The target was an FeS cluster biogenesis domain-containing protein from Thermoactinomycetaceae.

Target sequence: MEIQVTGPAAKALRSKQGSETVAWRLAAVHAGCGCGEDLLFEMERDHPRPDDVWLKAEGIPFLIDPHSRSYLDRKLVVDYCEERGTFTLKSDSQIYRSHIRL

Starting minibinder sequence: QTVVEKLLIKLKNKLIKKAGAEIENFRFNDDGSGVLQAFVPKKNEKKLRKLIRDIKREVKKKKKYLERAQVMLVEYNDDELELIVNLKKKQ

Here is the predicted structure of the unmutated complex.
């Protein structure tokens, strides 16, 4: 499993690190949003947990728990749209979440 | 056309015509997957939710041909909703 962070995304993520040395958790979360959606993807600061998969790109660490890993393709991309100020988590075959504001 | 292509093309056309959608991503991959990402004005939320129910019904009818069927509706901003649909056919 690997992760790519685009140049704009790396710049934006580094500007949001602050003084903390926490990693970004990529998580599949079950949510009751109405309209029948049961699964959402999130990107949040978190601390390591047992059995996490660690990924690193552009000097930025990411954490994925075993449950969330089962929903993610082997190659992930974190992109950033400067015009919108938002991140996208995707792969070649899927968009997991767009409009992520950190 | 694959089952994924038929479903997503139909949904895309209805989103544009009936819900005022702006299509951000619409693509098909060699592995039989397809992605549709659309932004829809919140004023058209009821029309959008009807289209979502319709596509979920059609996906259920085609379940035996599909490996993946994910439909995600989230708030994009104060005025827009974002719809993401990921489908993949069985090999």

All structures and binding outcomes described here were computed predictions, and none was measured experimentally.

The first design, Y76F+E82D, was predicted to bind more tightly than the starting binder and became the current lead. On binder strand 3, F76 lost tyrosine's hydrogen bond to target R84 but still lay against target R84 and H99, and kept its backbone bond to target R101. On strand 4, the shorter D82 gave up a hydrogen bond to target S98, while keeping one to target H99 and settling against that residue. Neither replacement could be credited separately.

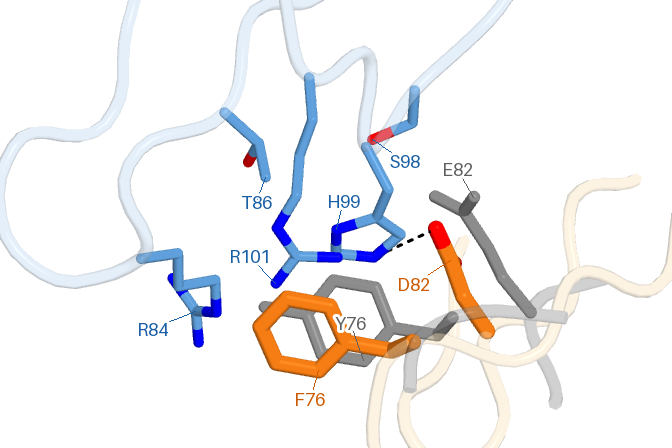
Y76F+E82D near target R84, S98, H99 and R101, with old side chains gray, new ones orange and target residues blue. Throughout, dashed lines are the polar contacts of just the one model drawn; the text follows the consensus of the predictions, so the two can differ.

R68N was computed to be strongly unfavorable. On strand 3, R68 had rested against target Q94 and hydrogen-bonded to it; with asparagine, the binder could not be placed reliably. Arginine's reach probably mattered here.

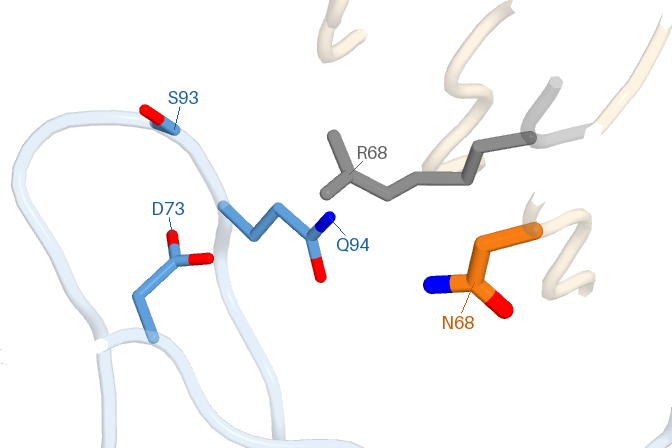
R68N with target D73, S93 and Q94.

R27Y was expected to help, and it joined the current lead. The strand 1 arginine had hydrogen-bonded to the backbone of target S91 and D92, whereas tyrosine only grazed those residues and target I95. These contacts did not explain the gain.

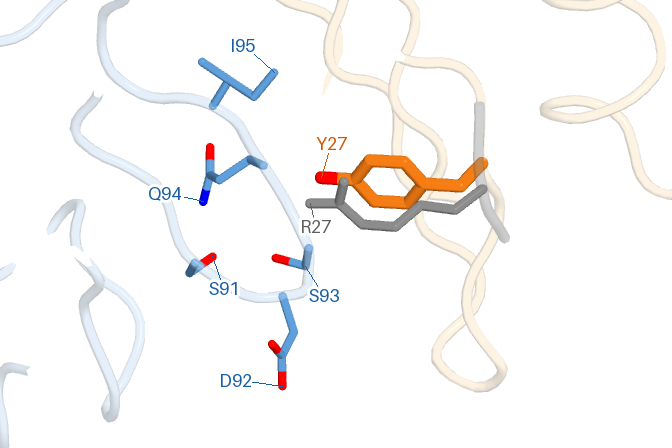
R27Y beside the target segment from S91 to I95.

Q70N left predicted binding about the same and was not kept. On strand 3, glutamine had brushed target L39 and Q94, while the shorter asparagine hydrogen-bonded to the backbone of target L39. A new hydrogen bond need not bring a net gain, since its partners must give up bonds to water.

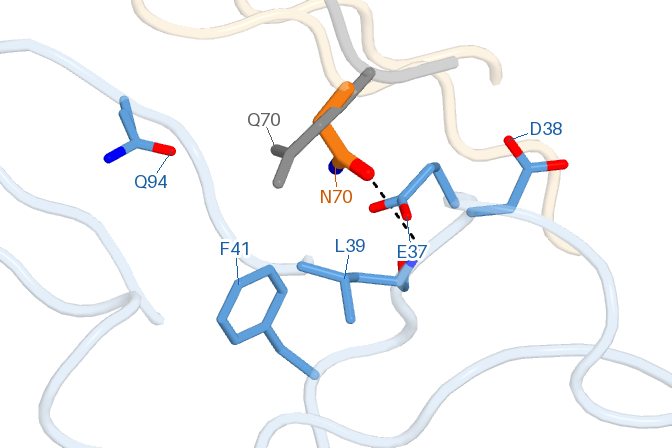
Q70N with target D38, L39, F41 and Q94.

K18R made no real difference to computed binding, so the current lead stood. Both side chains were positively charged, and neither engaged the target consistently from helix 1.

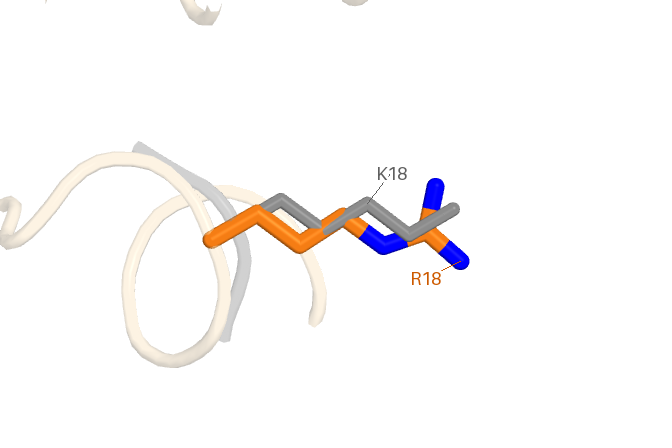
K18R, with no target residue close enough to draw.

E24D+F76Y was predicted to bind more weakly and was dropped. On strand 1, D24 preserved the salt bridge to target R84. The restored Y76 still leaned on target R84 and H99, but the backbone hydrogen bond to target R101 disappeared. Tyrosine had made that bond in the starting binder, so its hydroxyl alone was an unconvincing explanation.

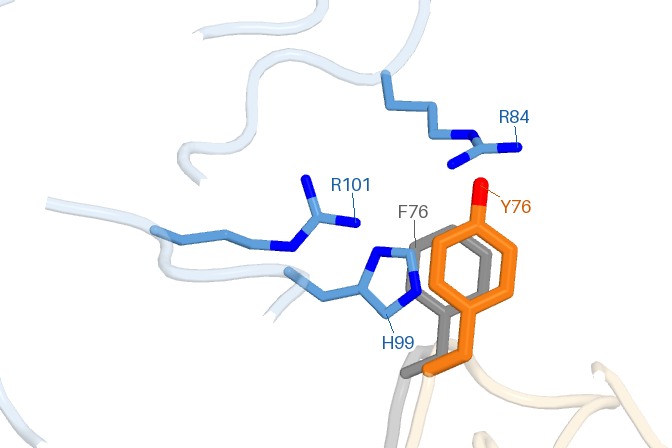
F76Y with target R84, H99 and R101.

With N86Q, the binder was far less likely to bind, by the model. N86 on strand 4 had fitted against target Q94 and hydrogen-bonded to the backbone of target I95. Glutamine offered the same amide one carbon farther out, yet no dependable complex emerged, suggesting a strict requirement for length.

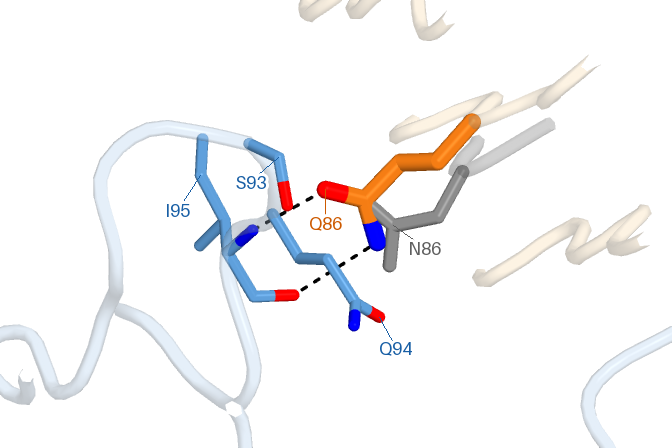
N86Q beside target S93, Q94 and I95.

V71D was expected to hurt badly. The strand 3 valine had made only glancing contact with target D38, and the aspartate design had no trustworthy placement. Repulsion between the acids was a plausible cause, as was aspartate's poor fit to strand structure.

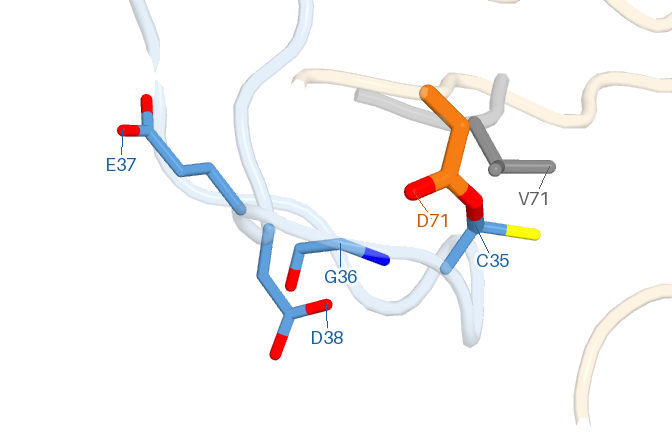
V71D near target C35, G36, E37 and D38.

F39L+Q70N+M72Q was predicted to bind better and became the current lead. On strand 2, binder F39 had pressed against target R84 and H99, which leucine scarcely reached. N70 lay against target L39 and bonded to its backbone. Q72, also on strand 3, kept methionine's contact with target L40 and added a hydrogen bond to the backbone of target Y96.

Elsewhere, binder D31 gained a hydrogen bond to target S93, binder D82 switched its bond from target H99 to S98, and binder Q37 lost contact with target I95. Amides suit exposed backbone because they both donate and accept hydrogen bonds. Still, Q70N alone had been neutral, so the gain presumably needed at least one of the other replacements.

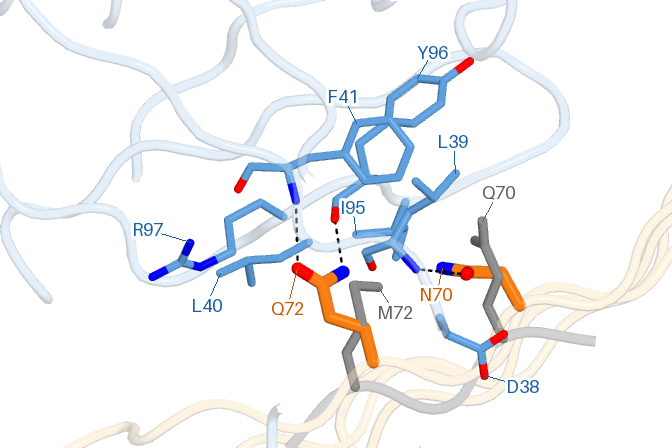
M72Q+Q70N among target L39, L40, F41 and Y96.

For N25L+R49Q+N70F, predicted binding was much weaker. N25 on strand 1 had contacted target I95, N70 had bonded to the backbone of target L39, and R49 on helix 2 had no lasting target partner. The new complex was too uncertain to interpret. A bulky phenylalanine could not reproduce the amide's hydrogen bond, but its share of the loss was unknown.

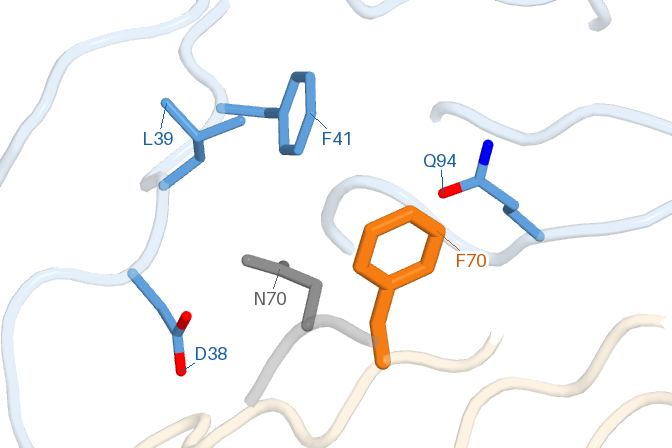
N70F laid onto the earlier design's pose, near target D38, L39, F41 and Q94.

D31L was computed to be unfavorable. The loop aspartate's hydrogen bond to target S93 vanished, and leucine found no stable contact in its place. Binder N29 also lost its bond to the backbone of target D92, suggesting that a polar residue helped seat this region.

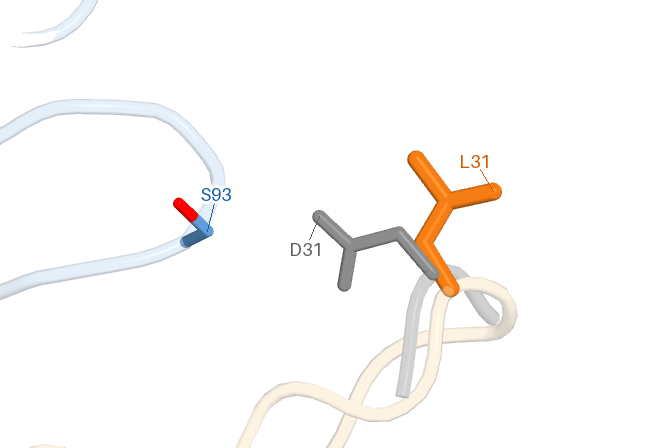
D31L with target S93.

L51I+V71I+F76Y was predicted to bind about as well as the current lead and was set aside. Position 51 on helix 2 stayed out of the interface. I71 only skimmed target D38, where V71 had made a backbone hydrogen bond, and Y76 retained the contact with target H99. Binder E24 gained a hydrogen bond to target H99 while binder D31 lost its bond to target S93, so the changes may have offset each other.

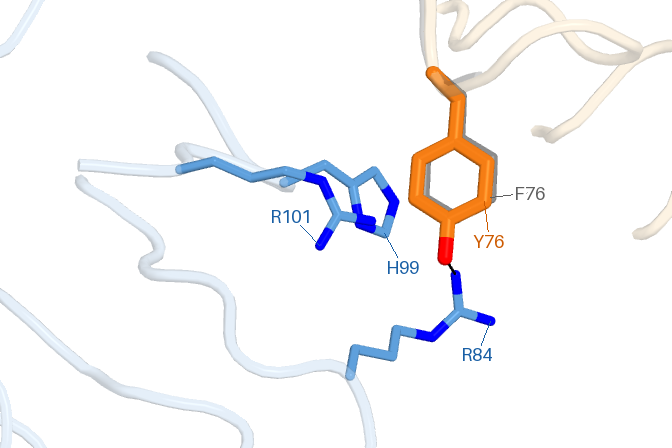
F76Y alongside target R84, H99 and R101.

The model made N25D+V35R+I52R far less likely to bind. N25 had touched target I95, V35 on strand 2 had nestled against target Q94 and I95, and I52 on helix 2 had no regular target contact. No reliable arrangement was found afterward. Charges beside the hydrophobic target I95 may have been costly, although I52R could also have disturbed the binder's fold.

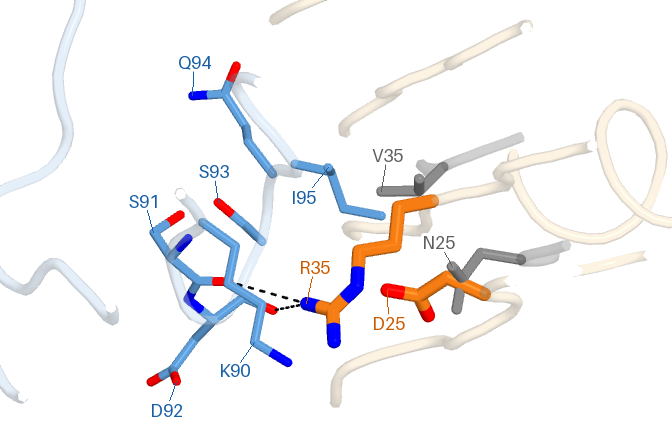
V35R+N25D beside the target segment from K90 to I95.

T2S was computed to be neutral and was not adopted. Neither loop residue held a contact with the target. The backbone bond between binder V71 and target D38 was lost without evident cost.

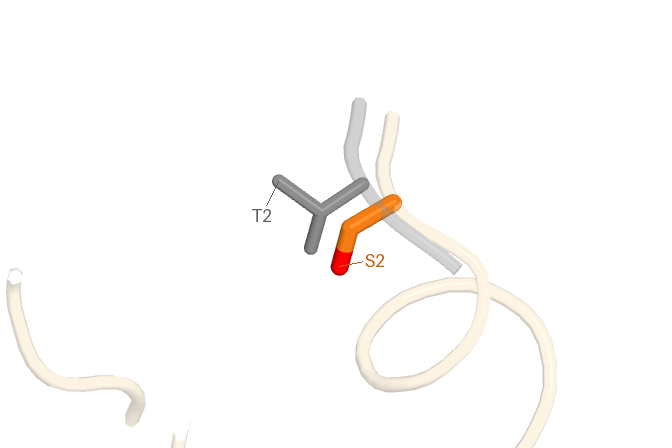
T2S, with no target residue near enough to show.

N25T was predicted to bind worse. Threonine still met target I95, and binder R68 gained a hydrogen bond to target S93. However, binder D31, V71 and D82 lost their bonds to target S93, D38 and S98, respectively. The branched side chain may have shifted how the sheet sat on the target.

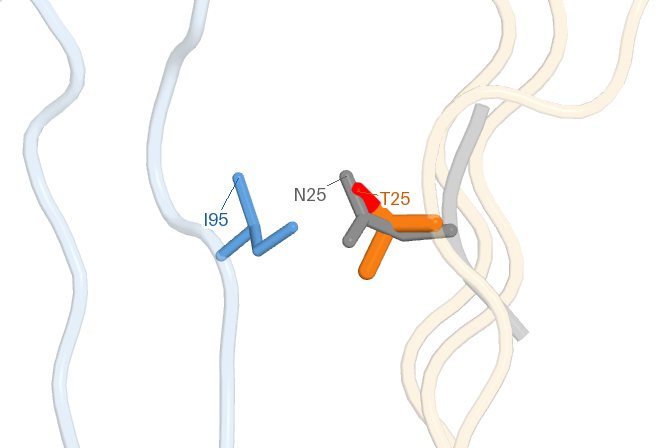
N25T next to target I95.

R68N, tried again on the current lead, was expected to hurt. Arginine had formed a salt bridge with target D73 and lain along target Q94; asparagine offered only a hydrogen bond to the latter. Binder V71 also lost its backbone bond to target D38. The penalty was smaller than before, but both results suggested a preference for the long, positive side chain.

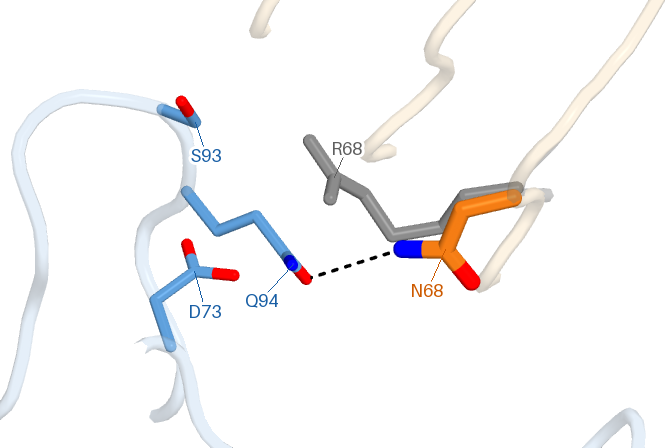
R68N near target D73, S93 and Q94.

Q37N was computed to be favorable and was carried forward. The shorter amide on strand 2 kept the hydrogen bond to target S98. Binder E24 and L39 now rested against target H99, and binder R68 took over from D31 in bonding to target S93. Shortening the side chain perhaps let neighboring residues fit more closely.

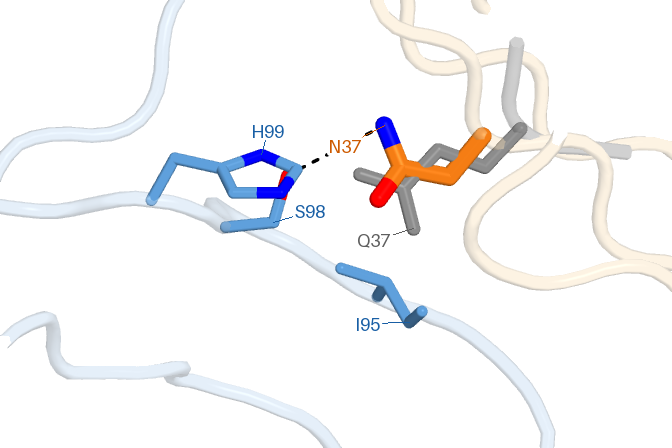
Q37N with target I95, S98 and H99.

That design was the best overall. It carried R27Y+Q37N+F39L+Q70N+M72Q+Y76F+E82D and was predicted to bind far better than the starting binder, with a confidently modelled interface.

Final sequence: QTVVEKLLIKLKNKLIKKAGAEIENFYFNDDGSGVLNALVPKKNEKKLRKLIRDIKREVKKKKKYLERANVQLVEFNDDELDLIVNLKKKQ

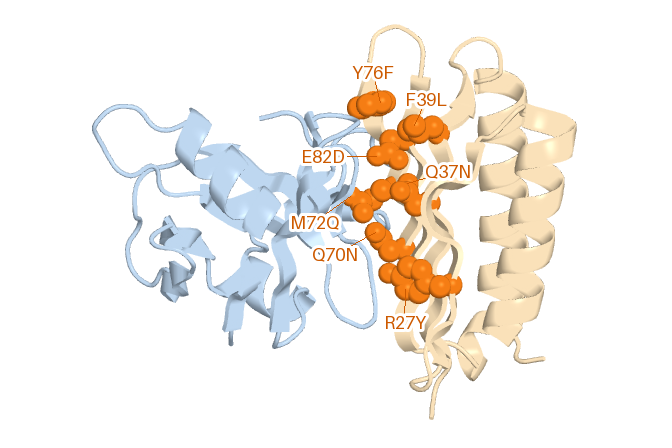
The whole final complex, with the target pale blue, the binder pale orange and side chains that differ from the start as orange spheres.

Taken together, the predictions favored a binder sheet fitted closely to the target loop from D92 to I95. Binder V35 and I84 supplied hydrophobic surface for target I95, and asparagine was preferred over the alternatives tried at binder positions 25 and 86. A long, positive R68 reached target D73 and Q94, while position 31 fared better with aspartate than with leucine.

Around target S98 and H99, the favored binder had short polar side chains at N37 and D82 and an aromatic ring at F76, with its acidic E22 and E24 pairing with target R84. Binder amides N70 and Q72 bonded to the backbone of target L39, F41 and Y96. The support for N70, Q72, F76 and D82 came only from combined replacements, whereas Y27 helped on its own for no clear reason.

The predictions disfavored lengthening binder N86, shortening R68, putting threonine at position 25, and placing an acid at position 71 near target D38. Less certainly, they also argued against charges at binder positions 25 and 35 and a bulky ring at position 70.